The target is a BC1872 family protein from Paraliobacillus ryukyuensis, possibly a single domain of it.

Target sequence: MNQREIDRLVATEILGFTEHKSEVGTTAFLIDEPNDRTYFFLGDDREFSPSERIEDAWTVVDKLQEMKYQVQISTHGGTYEVECARYEDVCYFSQEERTVQLAICKIALEVAGFEESE

Starting minibinder: MIEIRLSNGDSVTFERPADEASVDKAKFALELAIEELEREGDVEQEFILYDDDGNELFRRKAIGPEASFEQDGDTLVIVIEYASGDTVRIFARV

Structure prediction before any mutation:
Amino acid sequence: MNQREIDRLVATEILGFTEHKSEVGTTAFLIDEPNDRTYFFLGDDREFSPSERIEDAWTVVDKLQEMKYQVQISTHGGTYEVECARYEDVCYFSQEERTVQLAICKIALEVAGFEESE
Amino acid sequence: MIEIRLSNGDSVTFERPADEASVDKAKFALELAIEELEREGDVEQEFILYDDDGNELFRRKAIGPEASFEQDGDTLVIVIEYASGDTVRIFARV
């Protein structure tokens, strides 16, 4: 699963954004709130890319906290470990990656029940 | 450079060279705005996109509430406000 696909799945399956695609494949997301609708784009550099941008990855951490997960981030001499656990369900997930953003995204996808293909 | 104009005279210009990805994104942002506009309202507006050479890349009319453009650096912001107080915002980094 490449990083663009990770970003797309995090947006739709974790954050609950609605996906809109143009005829040529350009992807936008919609945050649909009762009085406010916001569109923004899946980015390859400076738009929505939680696997690359820490600001976007942190929205994923916030979502996990709303779902009642405890999230812990640790450093290991060049890598980051992200753990999340929810006591009520006896659930525990752990991911280790060279960036914290990617570890956050992968842990969130495990929470949503997605299997890694790489 | 990309220039986007409304029929009311509003326009925004982005100084970066127009590449295919930026043009596609600007077009799609305008298409999304038009779909949102057509929910209600009675103001006829025309949205036009030009490239560096002044070539027209996109032109569409829509009827709805009056839209406005804002520019935040490299980001096009399209704002639609409805009579109810509801809002739509579209953010596209061009």
């Amino acid at each position: 699963m490449n990083q663009r696909e990770i970003d797309r799945l995090v947006a739709t399956e974790i954050l609950g954004f609605t996906e809109h695609k143009s005829e040529v494949g350009t992807t936008a997301f919609l945050i649909d709130e009762p009085n406010d609708r916001t569109y923004f784009f899946l980015g390859d550099d400076r738009e929505f890319s939680p696997s690359e941008r820490i600001e976007d990855a942190w929205t994923v951490v916030d979502k996990l906290q709303e779902m009642k997960y405890q999230v812990q981030i640790s450093t290991h001499g060049g890598t980051y470990e992200v753990e999340c656990a929810r006591y009520e369900d006896v659930c525990y997930f752990s991911q280790e990656e060279r960036t914290v953003q990617l570890a956050i995204c992968k842990i969130a996808l495990e929470v949503a029940g997605f299997e890694e293909s790489e | 450079m990309i220039e986007i104009r409304l029929s009311n005279g509003d326009s925004v210009t982005f100084e970066r060279p127009a590449d295919e990805a930026s043009v596609d994104k600007a077009k799609f942002a305008l298409e999304l705005a038009i779909e949102e506009l057509e929910r209600e309202g009675d103001v006829e507006q025309e949205f036009i996109l030009y490239d560096d050479d002044g070539n027209e890349l996109f032109r569409r009319k829509a009827i709805g509430p009056e839209a406005s453009f804002e520019q935040d650096g490299d980001t096009l912001v399209i704002v639609i406000e409805y009579a109810s107080g509801d809002t739509v915002r579209i953010f596209a980094r061009v």

The structures and binding effects below come from prediction, and none has been measured.

The binder's seventh strand pairs with a target strand, with Thr87, Arg89 and Phe91 making backbone hydrogen bonds along target Asn35 to Tyr39. Its first helix lies over the target's sheet, where binder Phe28 rests among target His20, Lys21, Ser22, Thr26, Ala28 and Phe41. On either side, binder Lys25 forms a salt bridge with target Glu47, and binder Glu36 with target Arg37.

Mutations always refer to the binder. Each design is built on and compared with the incumbent, the best design so far.

Problem: Could K25G with E36R cost the binder some of its predicted grip?

Solution: Yes, the predicted grip loosens greatly, and no reliable binding arrangement emerges. Glycine removes the helix's salt bridge to target Glu47, while Arg36 puts a positive charge where glutamate paired with target Arg37. Either loss could matter.

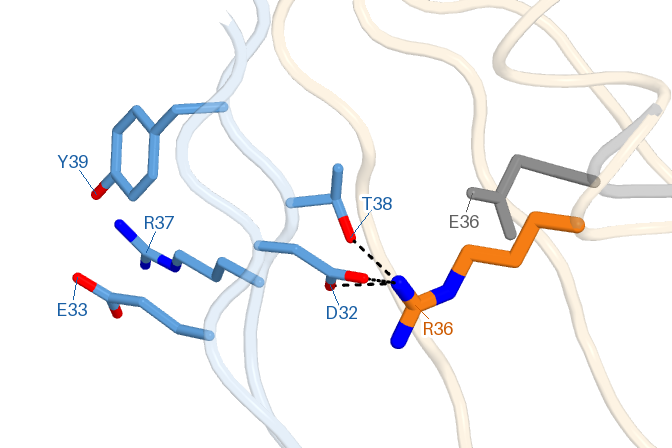
E36R near target Arg37, Thr38 and Tyr39, with the old side chain gray, the new one orange and target residues blue. The close-ups each come from a single predicted structure, whose polar contacts are dashed; a bond that most other predictions lack is treated as absent in the text.

Problem: K25W, F28N and R93Y: keep or toss, binding-wise?

Solution: Toss; predicted binding falls sharply and the binder's placement becomes uncertain. Tryptophan cannot replace the charge of binder Lys25, and small, polar asparagine probably covers little of the patch under binder Phe28. The effect of Tyr93, on the strand near target Arg46, cannot be separated out.

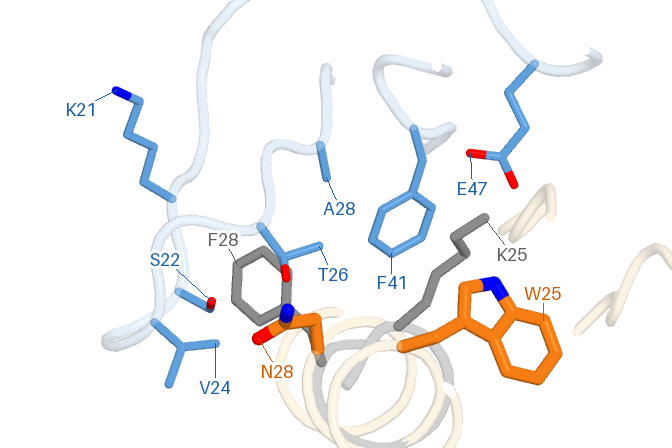
F28N and K25W overlaid on the incumbent's pose, near target Ser22, Phe41 and Glu47.

Problem: If we introduced K25H and E36L, should we expect the binder to improve?

Solution: No, expect a steep decline, with no dependable pose. Histidine is shorter than lysine and mostly neutral, while leucine can neither pair with target Arg37 nor hydrogen-bond to target Tyr39. The helix presumably loses its salt bridges.

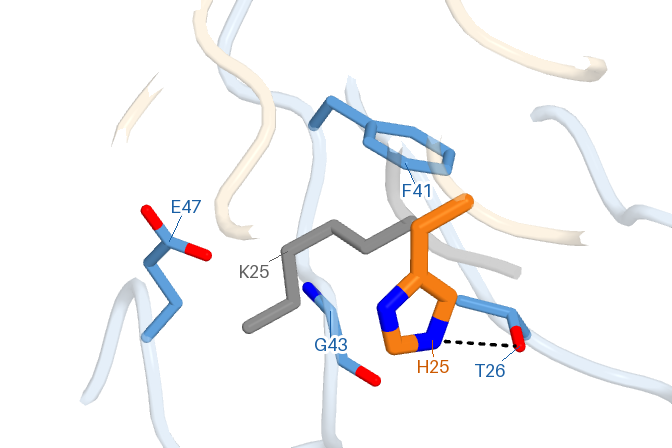
K25H beside target Phe41 and Glu47.

Problem: Are K25N, D86Y and R93W likely to strengthen predicted binding?

Solution: No, they probably weaken it greatly. Binder Asn25 still touches target Phe41 but loses Glu47, and binder Trp93 leaves target Arg46 and Glu47 for Gly43. Binder Tyr86 spreads across target Asn35 to Arg37, and the strand pairing extends to target Phe41, but these gains apparently fail to compensate.

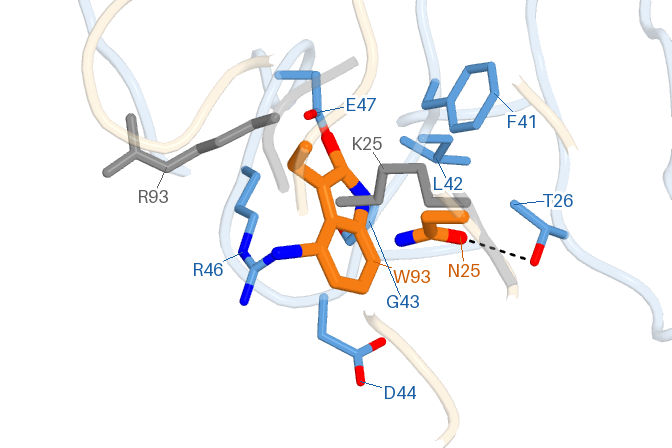
R93W and K25N near target Phe41, Gly43, Arg46 and Glu47.

Problem: Is F28M with E36K favourable or unfavourable for modelled binding?

Solution: Strongly unfavourable in the prediction, which finds no convincing complex. Methionine is hydrophobic but lacks the flat ring that binder Phe28 lays on the sheet. Lysine at 36 would face target Arg37 with a like charge.

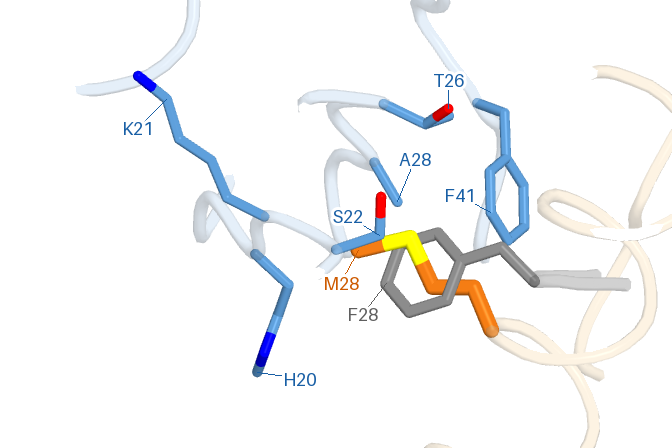
F28M among target His20, Ser22, Ala28 and Phe41.

Problem: Is the I90L and F91A variant predicted to bind more weakly than the incumbent, or more strongly?

Solution: Much more weakly, the prediction suggests, and its position is unresolved. On the pairing strand, binder Ile90 sits against target Tyr39 and binder Phe91 against target Thr38. Alanine removes a ring, and both replacements favour strands less, which may unsettle the pairing.

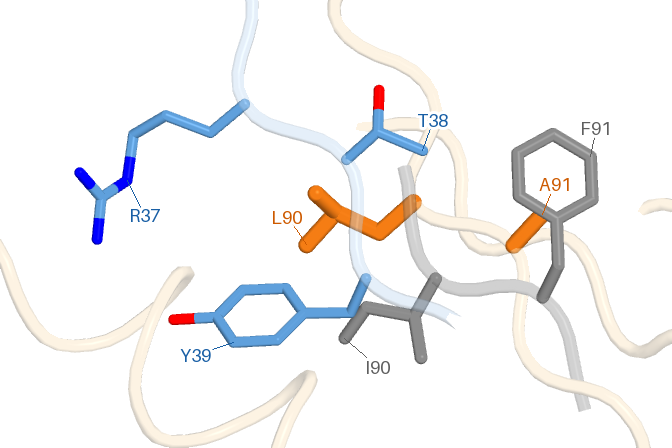
F91A and I90L overlaid on the incumbent's pose, beside target Thr38 and Tyr39.

Problem: Could L32I with D86E loosen the binder's modelled hold?

Solution: No, the predicted hold stays about as before, and the incumbent remains. On the helix, Ile32 keeps target Tyr39 but loses His20. On the strand, Glu86 settles against target Asn35, which aspartate only grazed. These shifts may be minor or may cancel.

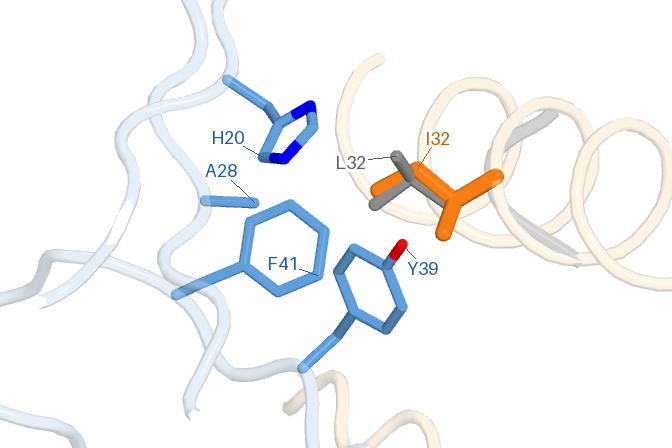
L32I near target His20 and Tyr39.

Problem: E36D, D86T and R89H: keep or toss?

Solution: Keep; predicted binding improves, and this design becomes the incumbent. The shorter binder Asp36 retains the salt bridge to target Arg37 and the hydrogen bond to target Tyr39. Binder Thr86 contacts target Asn35, and binder His89 preserves the backbone pairing. Threonine suits strands, and histidine may ease repulsion near target Arg37, but no single mutation can take the credit.

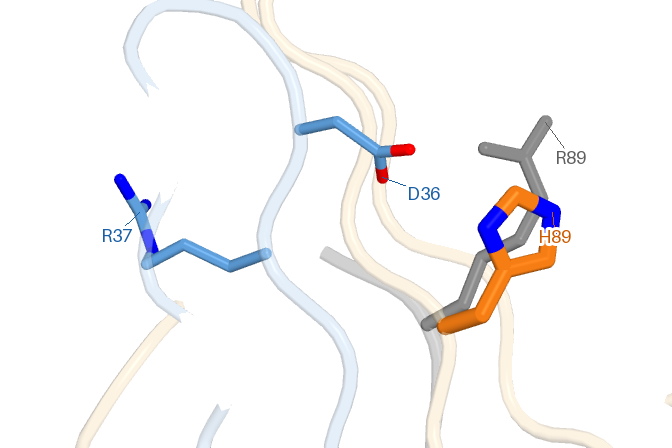
R89H beside target Asp36 and Arg37.

Problem: Should we expect L32V with A92W to improve the binder?

Solution: No, expect a decline. Binder Val32 keeps target Tyr39 and loses His20, but isoleucine did likewise in a neutral design, so that loss is an incomplete explanation. On the strand, Trp92 meets target Phe41 just as alanine did, and its bulk may be awkward there.

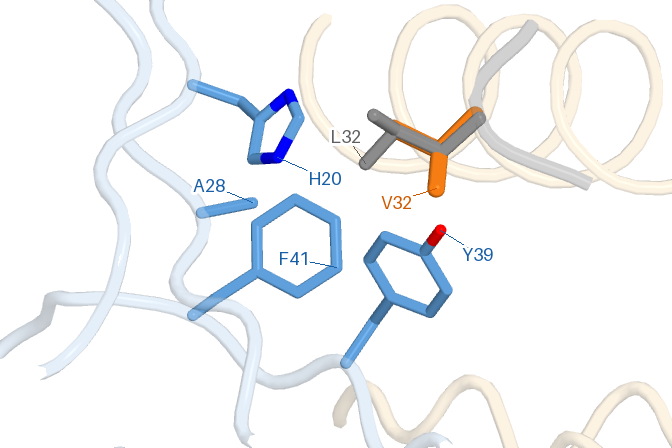
L32V near target His20, Tyr39 and Phe41.

Problem: Is Y82Q with I90F likely to strengthen computed binding?

Solution: No, it probably weakens it severely, leaving no trustworthy pose. Binder Tyr82, on the sixth strand, only brushes target Arg37, so its replacement may act through the binder's own fold. A rigid ring at 90 may also fit against target Tyr39 less well than isoleucine.

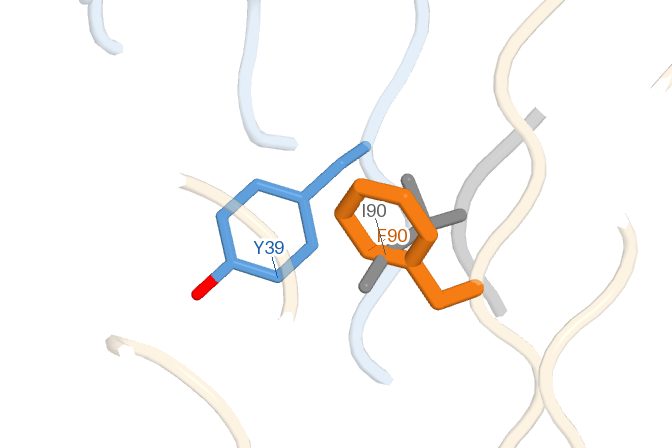
I90F overlaid on the incumbent's pose, beside target Tyr39.

Problem: Are G85H and T86W favourable or unfavourable for predicted binding?

Solution: Very unfavourable, according to a prediction that cannot place the binder firmly. Both positions open the pairing strand beside target Asn35. Glycine may permit a backbone shape that histidine resists, and tryptophan may crowd the target's loop.

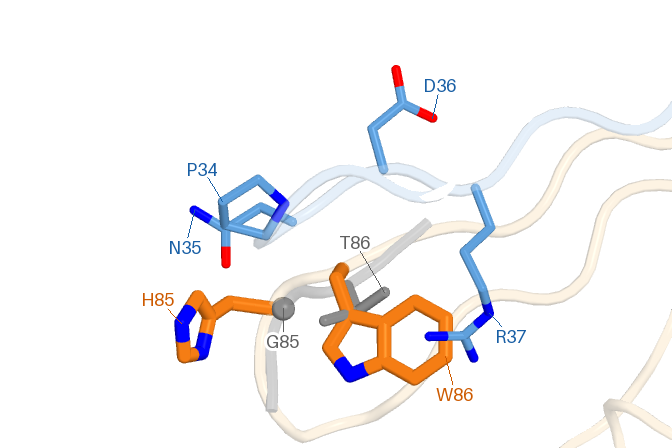
T86W and G85H overlaid on the incumbent's pose, near target Pro34 and Asn35.

Problem: Would A29T, G85R and V88M together make predicted binding weaker or stronger?

Solution: Far weaker, most likely, with no settled arrangement. Binder Ala29 faces target Phe41 from the helix, Gly85 skims target Asn35, and Val88 lies against target Arg37 and Tyr39. Each replacement is larger, so crowding is plausible.

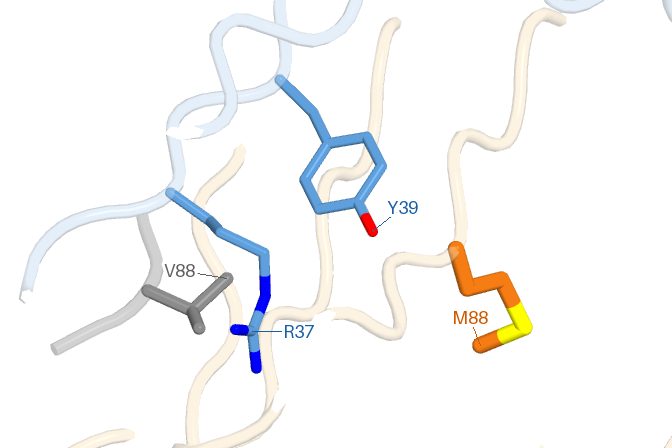
V88M overlaid on the incumbent's pose, beside target Arg37 and Tyr39.

Problem: Could L32R with D36E cost the binder some of its modelled grip?

Solution: Yes, the predicted grip loosens a great deal, despite new hydrogen bonds from binder Asp24 to target Ser22 and Thr26. Binder Glu36 makes its original contacts, while binder Arg32 keeps target Tyr39 and loses His20. Burying a charge in leucine's place is the likelier problem, though it is not tested alone.

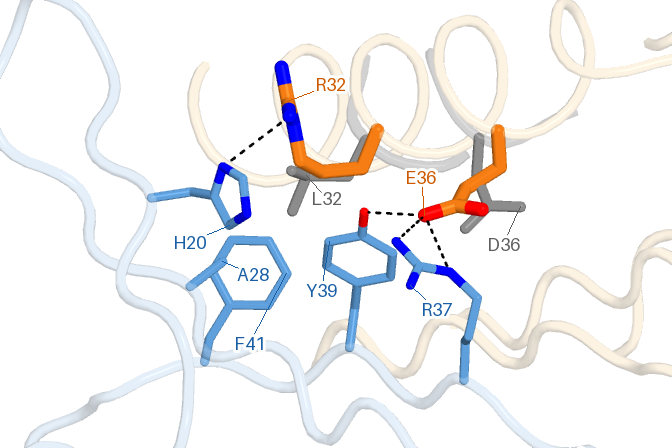
D36E and L32R near target His20, Arg37 and Tyr39.

Problem: F28S and L32S: keep or toss?

Solution: Toss; predicted binding collapses and no clear pose survives. These neighbours on the helix cover target His20, Tyr39 and Phe41 between them. Small, polar serines would strip away much of that hydrophobic face.

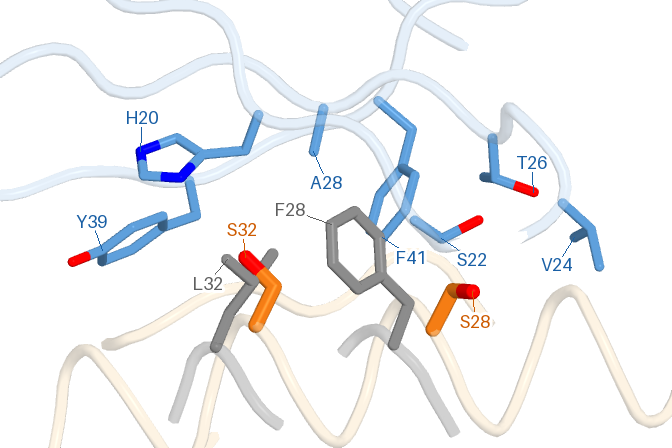
F28S and L32S overlaid on the incumbent's pose, near target His20, Tyr39 and Phe41.

Problem: If we introduced F28H and R39S, should we expect an improvement?

Solution: No, expect a large decline and an uncertain pose. Histidine keeps a ring at 28, but a smaller, more polar one. Serine at helix position 39 removes a like charge near target Arg37, along with the packing against it. Any electrostatic relief seems outweighed.

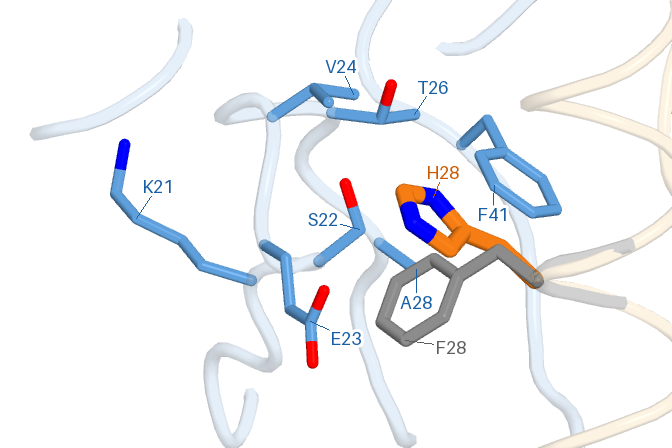
F28H overlaid on the incumbent's pose, near target Ser22, Ala28 and Phe41.

Problem: Are T87Q and R93Y likely to strengthen predicted binding?

Solution: Yes, likely, and this design becomes the incumbent. Binder Gln87 keeps the backbone bonds to target Asn35 and Arg37. Binder Tyr93 replaces a like-charge encounter with target Arg46 by a hydrogen bond, and still holds target Glu47. That plausibly explains the gain, although Gln87 may contribute. R93Y's earlier poor showing probably reflects the accompanying K25W and F28N.

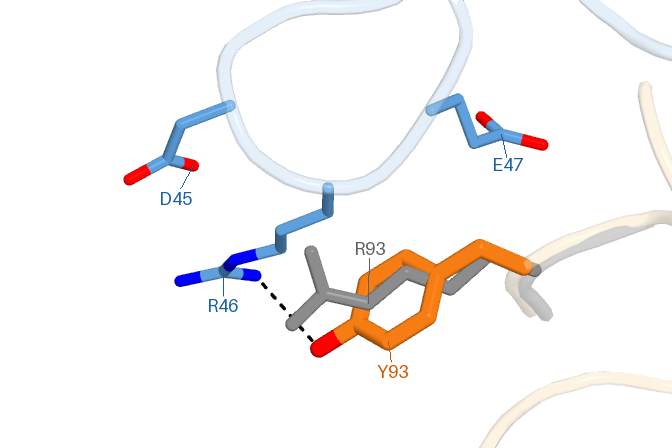
R93Y beside target Arg46 and Glu47.

Problem: Are F28G, A29N and Y93L favourable or unfavourable for computed binding?

Solution: Strongly unfavourable in the prediction, with no credible pose. Glycine removes the helix's central ring and may destabilize the helix itself. Asparagine brings a polar group against target Phe41, and leucine cannot make tyrosine's side-chain hydrogen bond to target Arg46.

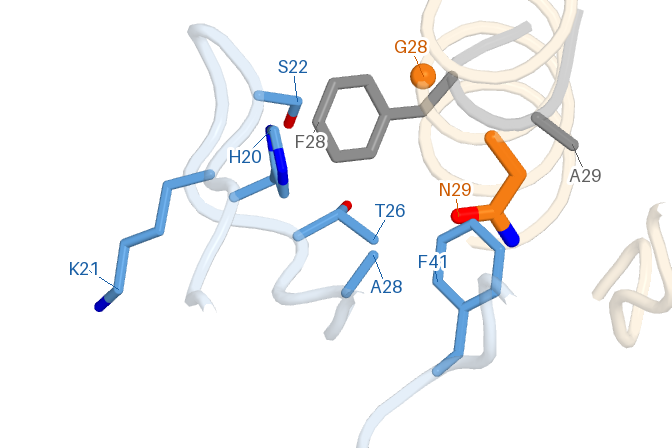
F28G and A29N overlaid on the incumbent's pose, near target His20, Ala28 and Phe41.

Problem: Is the Y82H and V88L variant predicted to bind more weakly or more strongly?

Solution: More weakly, according to the prediction. Binder His82 has no lasting target contact, while binder Leu88 still meets target Arg37 and Tyr39. On the helix, Asp36 loses target Tyr39 and Leu32 loses target His20, suggesting that the mutations nudge the helix out of place.

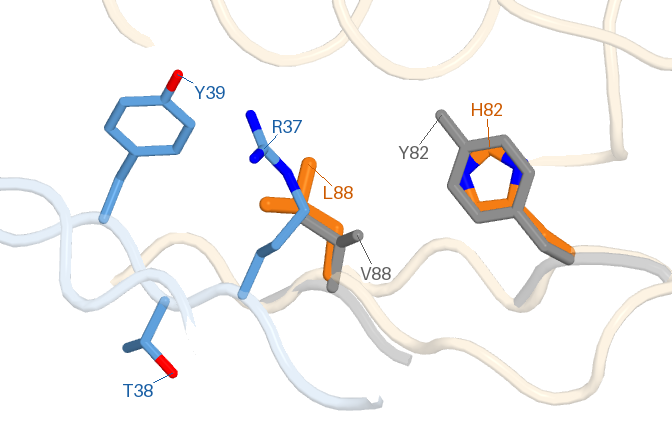
V88L and Y82H near target Arg37 and Tyr39.

The best design overall carries E36D, D86T, T87Q, R89H and R93Y. It is predicted to bind far better than the start, with a confidently modelled interface.

Final sequence: MIEIRLSNGDSVTFERPADEASVDKAKFALELAIEDLEREGDVEQEFILYDDDGNELFRRKAIGPEASFEQDGDTLVIVIEYASGTQVHIFAYV

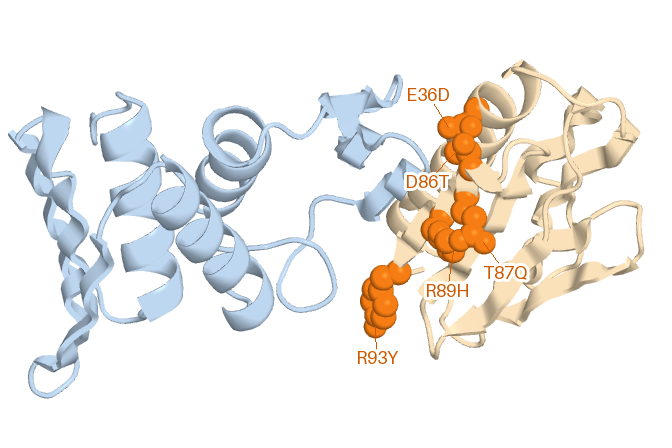
The final complex, with the target pale blue, the binder pale orange and side chains that differ from the start as orange spheres.

For this target, the predictions favour a strand paired along target Asn35 to Tyr39 and a helix covering the neighbouring sheet. Because mutations came in groups, the preferences at individual positions are inferences.

On the binder's helix, they favour phenylalanine at 28, alanine at 29 and leucine or isoleucine at 32. Flanking these are lysine at 25 for target Glu47 and an acid at 36 for target Arg37 and Tyr39.

On the binder's strand, they favour Gly85, Thr86, Val88, Ile90 and Phe91, with a small residue at 92 and Tyr82 kept nearby. Positions 87 and 89 bind through their backbones and accept glutamine and histidine. At 93, tyrosine appears to suit target Arg46.

The changes to avoid are those that accompany predicted losses: replacing binder Phe28, giving up either salt bridge, putting a charged or polar residue at 32, and adding bulk at 85, 88 or 90.